# Designing a nanobody against a Pusillimonas ferredoxin

The target is a ferredoxin from Pusillimonas, a member of a family of small iron-sulfur proteins that carry electrons.

Target sequence: MAFVVTESCIACKYTDCVSVCPMECFFEGPNFMVINPDECIDCSICVGQCPVGAIVEASEIAPDQAHFVQLNRDLSHDPRWKRITQAKPPLPEHEVWAAAKNKLHLLKQQIET

Starting nanobody: QVQLVQSGGGLVQAGGSLRLSCAASVRDSRVSFMGWYRQAPGKQRELVADIDSDGTPSYADSGKGRFTISRDNAKNTVYLQMNRLKPEDTAVYYCHAWITGLYPLLAWGQGTQVTVSS

Predicted structure:
């Protein structure tokens, strides 16, 4: 099963994971990243790179995070979300949000209103 | 053009029940998962329950065993049956829906007040 970026990434966007992906299957939005599940080869290399443990195998995803499976699939095909292959600094507020839960309402889908 | 219209809610005594409804007004888009968050005064918005397009529910611990989420895909409507209500369930309840398509969208309803008196 493909790997999935879950809630912990929202508003943090550490990006340590993107440079190690052999398939370059990460796509970025303004405050979140997703994996294209059709390009993922299940190598798991990215899991250990995320400081907040946001990346999990879809078969192991917690029930309260299950909707991120669909979110990753859909957003990886959104024309506004672009492939990212080079790590970037995390978002300025990442320390505020790193341990926070219930962040779905913070998800930004495009850079401008 | 997605609008989530909520109904239900109101004032109820502890131990009572309420049923919340939320209908998605979509034209050519496909509704995926739907669900409910709530926000009590002075607290952060928290997940209550989600349900996928197949009808598989997921519940947060706060309402597990007392709340039941269901959906009617023909009407693009999600329901939250809340039983054995407690004063701590007092909050504004917000429905949400994930709308798939070329430009997917996380849509939110206007919110409905649920007040549980002791």
């Amino acid at each position: 099963m493909a790997f999935v970026v879950t809630e912990s990434c929202i508003a943090c966007k550490y990006t340590d994971c993107v440079s190690v992906c052999p398939m370059e299957c990460f796509f970025e939005g303004p405050n979140f990243m997703v994996i294209n599940p059709d390009e993922c080869i299940d190598c798991s290399i990215c899991v250990g790179q995320c400081p907040v443990g946001a990346i999990v195998e879809a078969s192991e995803i917690a029930p309260d995070q299950a909707h991120f499976v669909q979110l990753n699939r859909d957003l990886s095909h959104d024309p506004r979300w672009k492939r990212i292959t080079q790590a970037k600094p995390p978002l300025p507020e990442h320390e505020v949000w790193a341990a926070a839960k219930n962040k779905l309402h913070l998800l930004k889908q495009q850079i401008e209103t | 053009q997605v609008q989530l219209v909520q109904s239900g809610g109101g004032l109820v005594q502890a131990g009572g029940s309420l049923r919340l409804s939320c209908a998605a007004s979509v034209r050519d888009s496909r509704v995926s998962f739907m669900g409910w968050y709530r926000q009590a005064p002075g607290k952060q918005r928290e997940l209550v329950a989600d349900i996928d397009s197949d009808g598989t529910p997921s519940y947060a611990d706060s309402g597990k065993g007392r709340f039941t989420i269901s959906r009617d895909n023909a009407k693009n409507t999600v329901y939250l049956q809340m039983n054995r209500l407690k004063p701590e369930d007092t909050a504004v309840y917000y429905c949400h829906a994930w709308i798939t398509g070329l430009y997917p969208l996380l849509a939110w309803g206007q919110g409905t007040q649920v007040t549980v008196s002791s």

The site takes in the target's helical residues from Pro63 to His77, the following loop through Arg80, and a later stretch from Asn102 to Gln109. Numbering runs sequentially along each chain, not by an antibody scheme. Every structure here is a computed model, and every binding outcome is a prediction, not a measurement. Swaps are always in the binder, and each mutant is compared with its parent, the best design so far.

Mutant 1. Judged against the parent, asparagine in place of Trp98 and alanine in place of Leu106 confer greatly diminished predicted binding. In the parent's CDR3, Trp98 lies against target Leu71, Asp74, Leu75 and Gln109 and hydrogen-bonds to Asp74. Binder Leu106 meets target Leu104, and its backbone bonds to target Gln109. The mutant has no reliable modelled pose. Both swaps remove hydrophobic bulk, a plausible cause, but their effects cannot be separated.

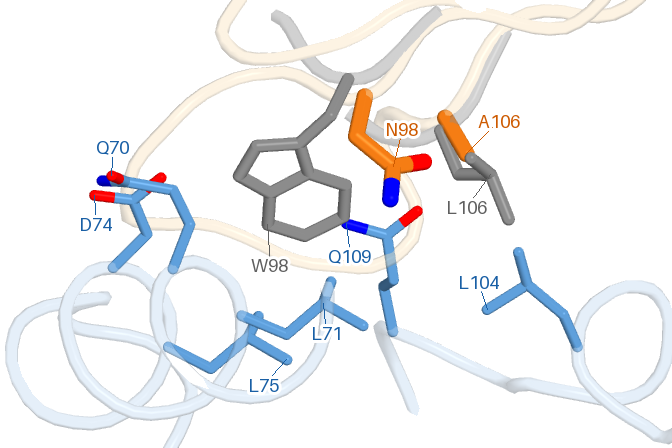
Asn98 and Ala106 overlaid on the parent's pose near target Leu71, Asp74, Leu75 and Leu104, with old side chains gray, new ones orange and target residues blue. These views use one predicted model apiece and draw its polar contacts as dashes; some don't hold up in repeat predictions, and the text doesn't count them.

Mutant 2. With phenylalanine in place of Leu102 and arginine in place of Leu106, the binder is predicted to bind far more weakly. The parent's Leu102, in CDR3, rests on target Pro79, but the mutant cannot be placed with confidence. Arginine brings a charge to where leucine met target Leu104, which may be the trouble, although the phenylalanine could contribute.

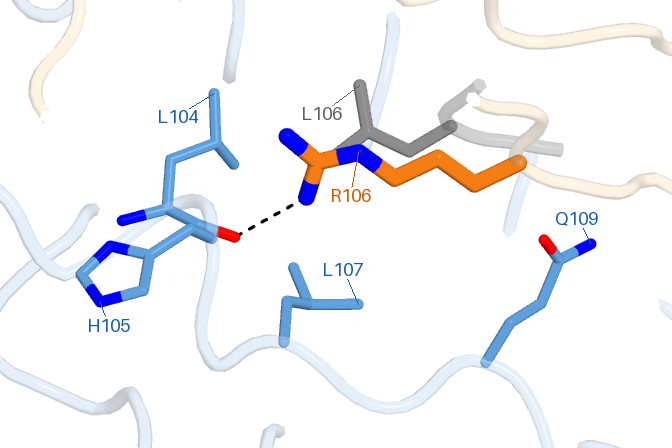
Arginine in place of Leu106, with target Leu104, His105, Leu107 and Gln109.

Mutant 3. Threonine in place of Ser58, leucine in place of Trp98 and phenylalanine in place of Leu102 together hinder predicted binding severely. The parent's Ser58, in CDR2, hydrogen-bonds to the backbone of target Pro63. No dependable pose emerges for the mutant. Leucine is hydrophobic but lacks tryptophan's broad ring and its hydrogen-bond donor, so position 98 is a suspect, though not a proven one.

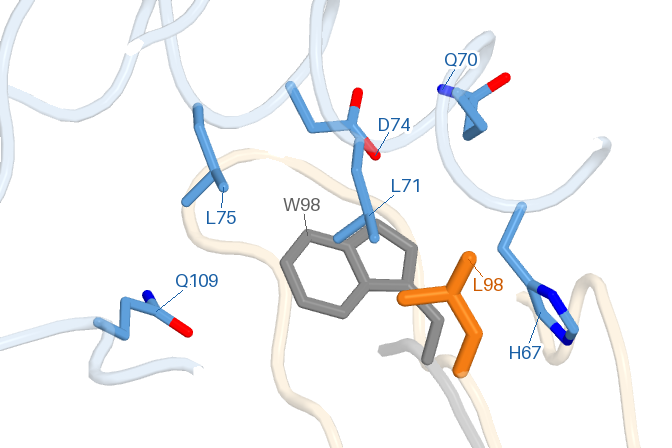
Leucine in place of Trp98, near target Leu71, Asp74, Leu75 and Gln109.

Mutant 4. Against the parent, glutamine in place of Asp50 is expected to win on binding. Aspartate at this CDR2 position hydrogen-bonds to target His67. Glutamine keeps a bond to the histidine and also lies against it. The longer, neutral side chain probably fits more closely, and it removes a negative charge from the neighborhood of target Asp64. This mutant becomes the parent.

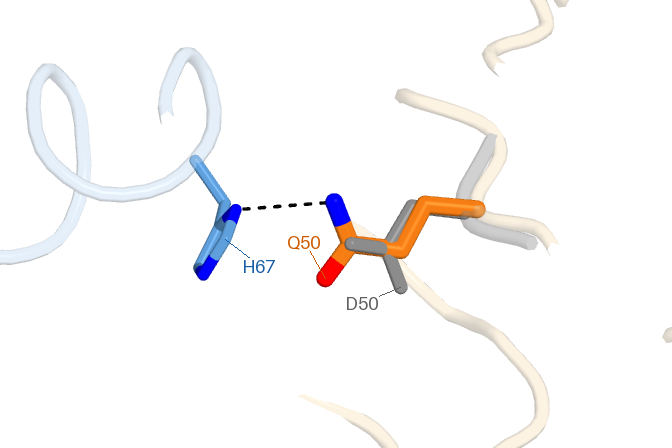
Glutamine in place of Asp50, beside target His67.

Mutant 5. Predicted binding with serine in place of Thr100 is on par with the parent's. This CDR3 residue trades a close fit against target Asp74 for a hydrogen bond to it, while binder Ser58 loses its bond to target Pro63. Gains and losses may simply cancel, and the parent keeps threonine.

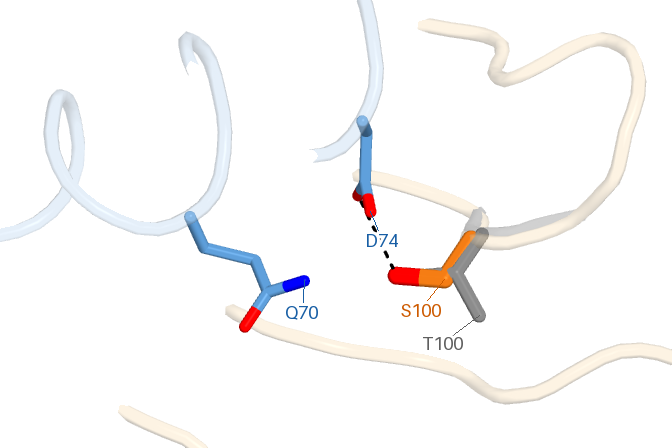
Serine in place of Thr100, with target Gln70 and Asp74.

Mutant 6. Judged against the parent, tryptophan in place of Tyr103 confers diminished predicted binding. Both rings, at this CDR3 position, lie against target Pro79 and Arg80, so the contacts do not explain the drop. A larger aromatic is not automatically an improvement.

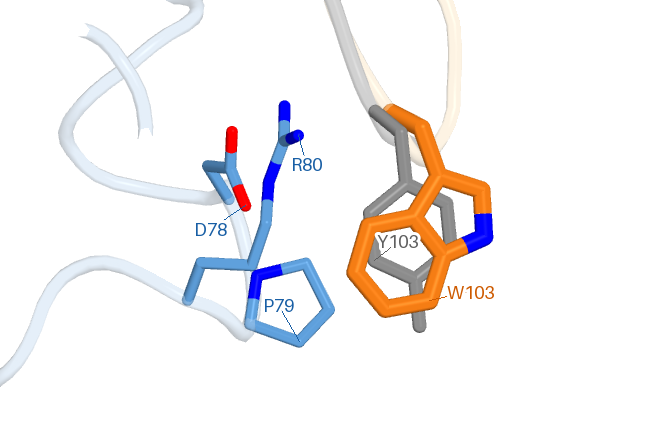
Tryptophan in place of Tyr103, with target Asp78, Pro79 and Arg80.

Mutant 7. With proline in place of Phe33, the binder is modelled as binding more weakly. The CDR1 phenylalanine spans target His67 and Leu71, whereas proline reaches only His67. A new backbone hydrogen bond from binder Pro104 to target Arg80 does not make up the difference. Proline probably covers too little of the helix, and it may also constrain the binder's backbone.

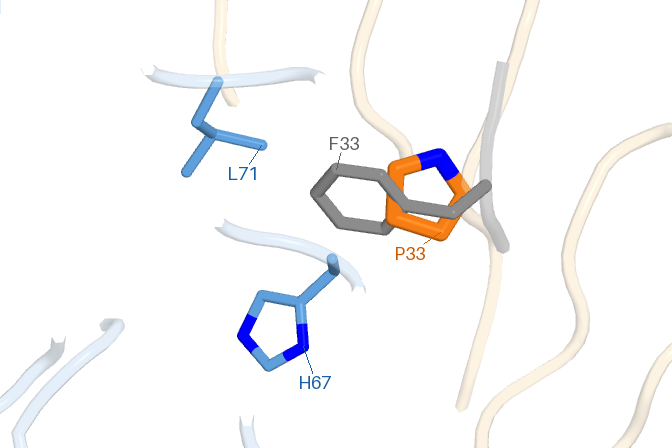
Proline in place of Phe33, with target His67 and Leu71.

Mutant 8. Threonine in place of Ser58, arginine in place of Tyr103 and leucine in place of Pro104 greatly hinder predicted binding. Thr58 touches target Pro63 without serine's hydrogen bond. The new CDR3 leucine keeps proline's contacts with target Asp74 and Asp78 and adds Leu75, but its backbone bond moves from target Gln109 to Arg80. Binder Arg103 finds no lasting partner, perhaps repelled by target Arg80, and binder Leu102 leaves target Pro79. Losing hold of this target loop is a likely cost, though no single swap can be blamed.

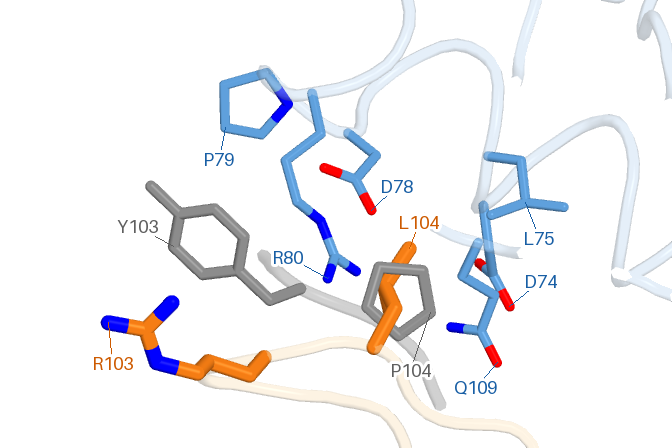
Leucine in place of Pro104 and arginine in place of Tyr103, near target Asp74, Asp78, Pro79, Arg80 and Gln109.

Mutant 9. Against the parent, lysine in place of Pro104 with threonine in place of Leu106 is expected to lose heavily on binding. Both original residues bond to target Gln109 through their backbones, and the mutant's position is uncertain. Lysine might seem suited to target Asp74 and Asp78, but giving up proline's rigidity and leucine's hydrophobic contact may matter more.

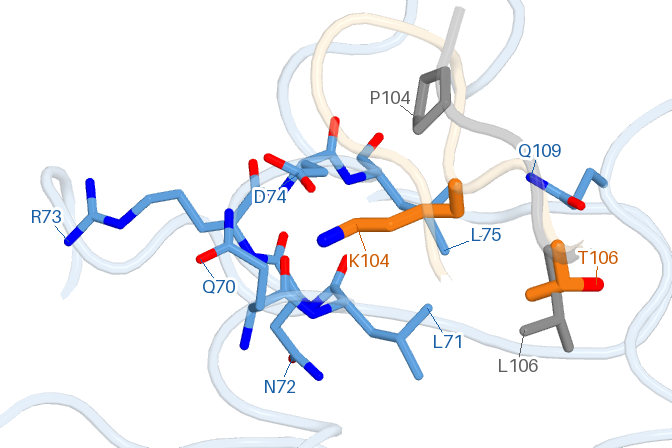
Lys104 and Thr106 overlaid on the parent's pose, near target Leu71, Asp74, Leu75 and Gln109.

Mutant 10. Predicted binding with isoleucine in place of Thr100, phenylalanine in place of Tyr103 and methionine in place of Leu105 is much worse than the parent's. The parent's Leu105, in CDR3, only grazes target Gln109. The other swaps each remove a hydroxyl, beside target Asp74 and Arg80 respectively. That could matter near charged residues, but without a trustworthy pose the cause stays open.

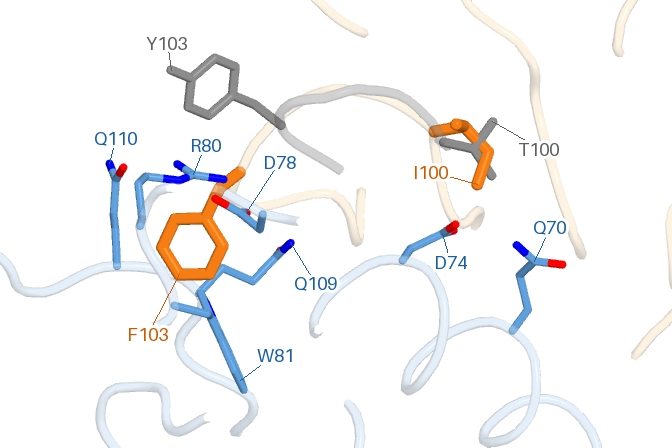
Ile100 and Phe103 overlaid on the parent's pose, near target Asp74, Asp78 and Arg80.

Mutant 11. Judged against the parent, tyrosine in place of Ser58 confers improved predicted binding. Serine's hydrogen bond to the backbone of target Pro63 disappears, and the ring instead lies across Pro63 and Asp64. Aromatic rings stack well on proline, and the wider contact appears to be worth more than the bond. Tyr58 joins Gln50 in the new parent.

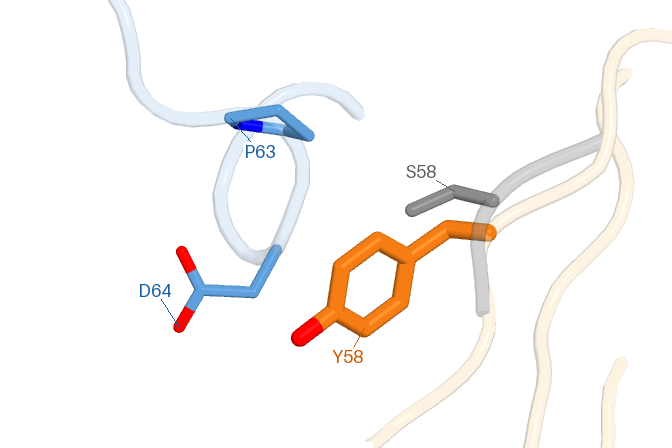
Tyrosine in place of Ser58, with target Pro63 and Asp64.

Mutant 12. With asparagine in place of Ser32 and proline in place of Leu105, the binder is predicted to bind far more weakly. The original residues hardly meet the target: Ser32, in CDR1, brushes target Gln70, and Leu105 brushes target Gln109. Their contacts therefore do not explain why no convincing pose is found. Proline might distort CDR3 between binder Pro104 and Leu106, which both bond to target Gln109.

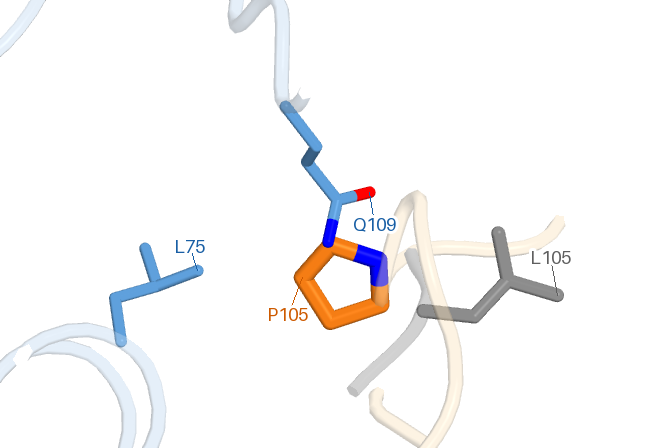
Proline in place of Leu105, overlaid on the parent's pose near target Leu75 and Gln109.

Mutant 13. For this binder, proline in place of Leu102 is predicted to be roughly neutral. Leucine's contact with target Pro79 gives way to glancing contacts with His77, Asp78 and Pro79. The leucine side chain seems to contribute little, and the parent is unchanged.

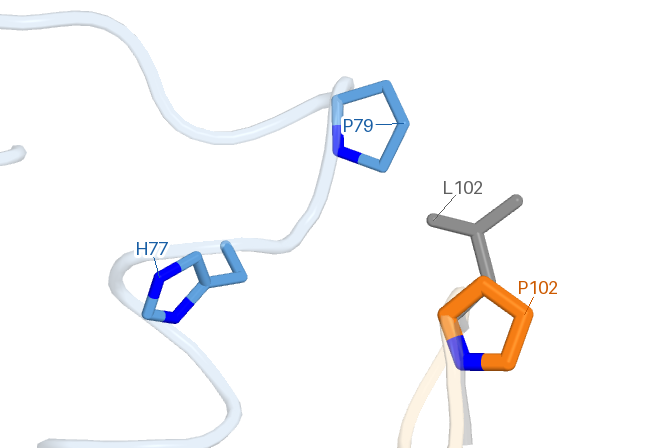
Proline in place of Leu102, with target His77 and Pro79.

Mutant 14. Against the parent, arginine in place of Tyr58 with phenylalanine in place of Leu105 is expected to lose on binding. Arginine contacts target Pro63 and Ala66 but leaves Asp64, despite their opposite charges. Phenylalanine, like leucine, only skims target Gln109. Elsewhere, binder Trp98 and Pro104 both lose Gln109, while new contacts form with target Leu71 and Arg80. Either the missing tyrosine ring or the shift in CDR3 could be responsible.

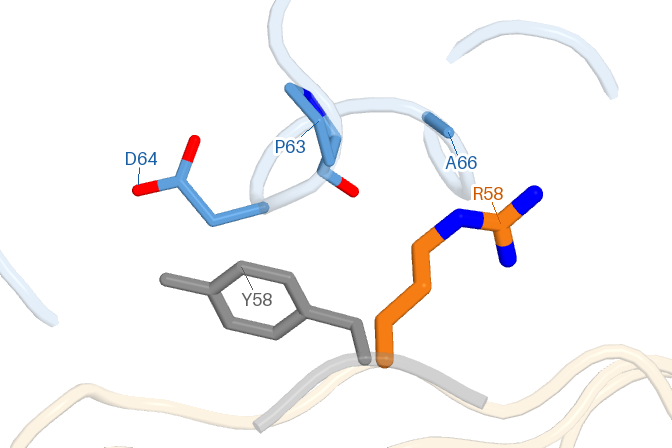
Arginine in place of Tyr58, with target Pro63, Asp64 and Ala66.

Mutant 15. Predicted binding with arginine in place of Leu102 is about level with the parent's. Arginine rests on target Pro79 as leucine does, presumably through its aliphatic stem. Together with mutant 13, this suggests a tolerant position. The parent keeps leucine.

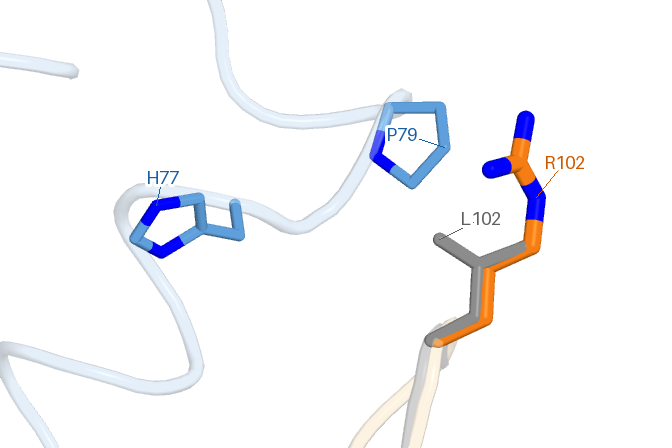
Arginine in place of Leu102, with target His77 and Pro79.

Mutant 16. Judged against the parent, arginine in place of Pro104, serine in place of Leu105 and serine in place of Leu106 confer greatly diminished predicted binding. The parent's proline sits against target Asp74, Leu75 and Asp78, and its Leu106 against target Leu104. The mutant settles into no clear pose. Making this whole nonpolar stretch polar probably costs both hydrophobic contact and loop shape.

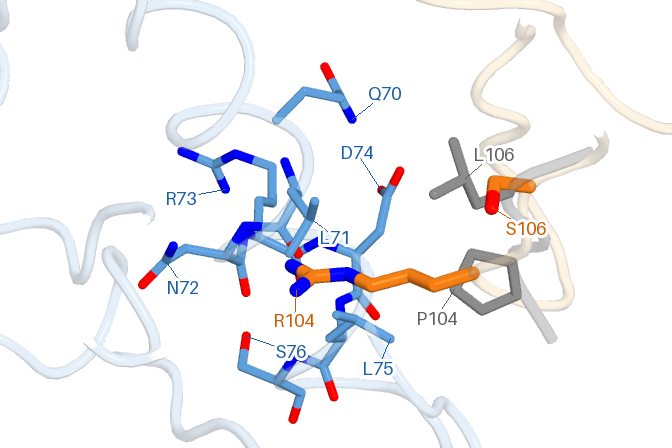
Arg104 and Ser106 overlaid on the parent's pose, near target Leu71, Asp74 and Leu75.

Mutant 17. With histidine in place of Tyr58, asparagine in place of Leu102 and glutamate in place of Tyr103, the binder is modelled as binding more weakly. Histidine touches target Pro63 and bonds to its backbone, but misses Asp64. Binder Asn102 and Glu103 make only faint contact with the target loop around Pro79, even though glutamate could in principle pair with target Arg80. Hydrogen bonds also shift elsewhere, with binder Tyr37 and Thr100 gaining and Leu47 losing. Reduced coverage by the two tyrosine positions is a reasonable, unproven explanation.

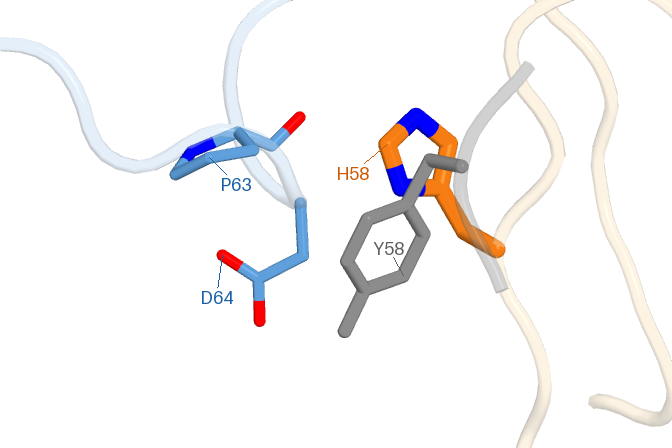
Histidine in place of Tyr58, with target Pro63 and Asp64.

Mutant 18. Glutamate in place of Asp54, tryptophan in place of His96 and arginine in place of Leu102 together help predicted binding. At the base of CDR3, histidine scarcely reaches target Leu104, whereas tryptophan bridges target His67 and Leu104. Binder Phe33 gains target Ala66 and binder Leu106 gains target Leu107, although Gln50 no longer lies against target His67. Position 54, in CDR2, has no stable contact before or after, and Arg102, still on target Pro79, was neutral alone. Trp96 is thus the likeliest contributor, though it is never tested by itself. All three swaps pass into the new parent.

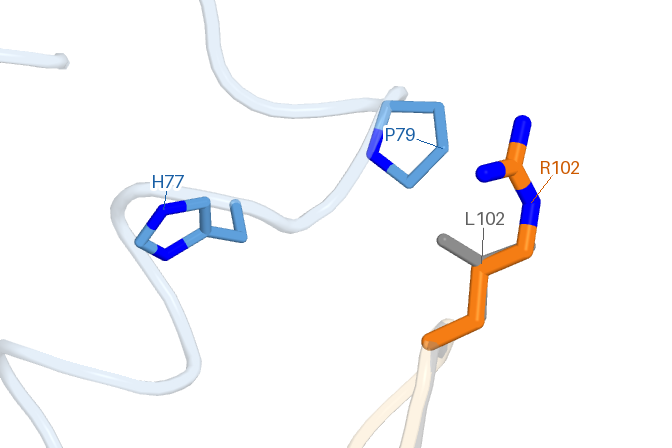
Arginine in place of Leu102, shown with target His77 and Pro79.

Mutant 19. Against the parent, tryptophan in place of Phe33 with arginine in place of Thr56 is expected to win on binding. Tryptophan keeps phenylalanine's contacts with target Ala66 and His67 and extends to Gln70. Binder Gln50 gains a hydrogen bond to the backbone of target Asp64. Neither residue at CDR2 position 56 holds a contact, so wider coverage of the helix is the more natural explanation, although an indirect effect of arginine remains possible. Both swaps are kept.

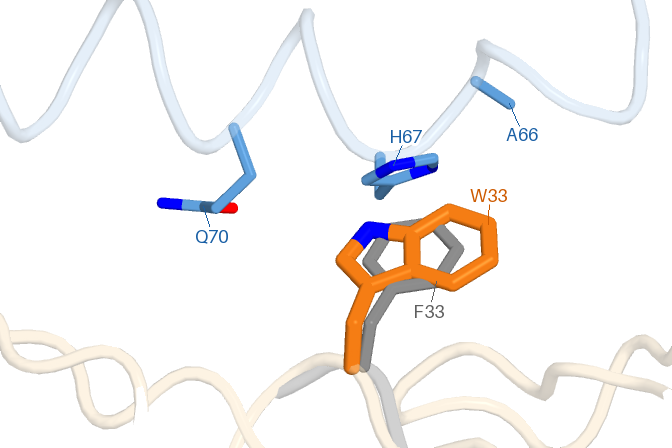
Tryptophan in place of Phe33, with target Ala66, His67 and Gln70.

Mutant 19 is the best design overall, with a confidently modelled interface and predicted binding far better than the start's. It carries Trp33, Gln50, Glu54, Arg56, Tyr58, Trp96 and Arg102.

Final nanobody: QVQLVQSGGGLVQAGGSLRLSCAASVRDSRVSWMGWYRQAPGKQRELVAQIDSEGRPYYADSGKGRFTISRDNAKNTVYLQMNRLKPEDTAVYYCWAWITGRYPLLAWGQGTQVTVSS

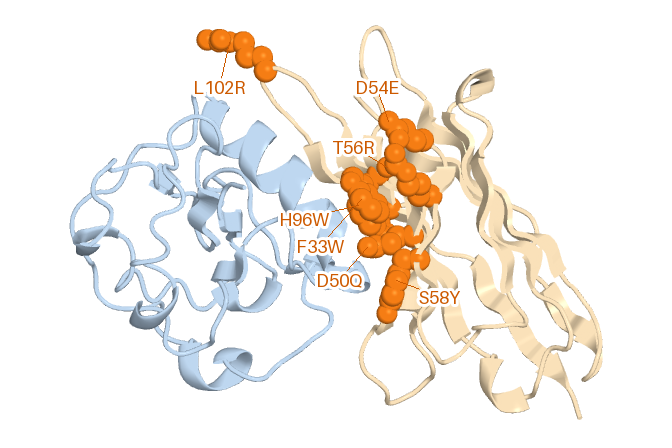
The final complex, with the target pale blue, the binder pale orange and side chains that differ from the start as orange spheres.

The predictions favor broad aromatic coverage of the target from Pro63 to Leu75. That means tyrosine at binder position 58 over target Pro63 and Asp64, and tryptophans at 33 and 96 around target His67, though each tryptophan arrives alongside other swaps. Glutamine at 50 suits this patch, hydrogen-bonding to target His67 and the backbone of Asp64.

They also favor keeping the binder's CDR3 core: Trp98 against target Leu71, Asp74 and Leu75, Tyr103 against target Pro79 and Arg80, and Pro104 and Leu106 with their backbone bonds to target Gln109. A small hydroxyl-bearing residue serves at 100, and 102 accepts leucine, proline or arginine. The framework's Tyr37, Arg45, Leu47 and Trp108 meet target Asn102, Leu104 and His105 but are never varied.

The predictions disfavor proline at binder position 33 and tryptophan at 103. Every mutant that replaces Trp98, Pro104, Leu105 or Leu106 also fares worse, although always with several swaps at once. Above all, they argue against trading the binder's rings and hydrophobic contacts for small or charged side chains, even where an opposite charge on the target lies close by.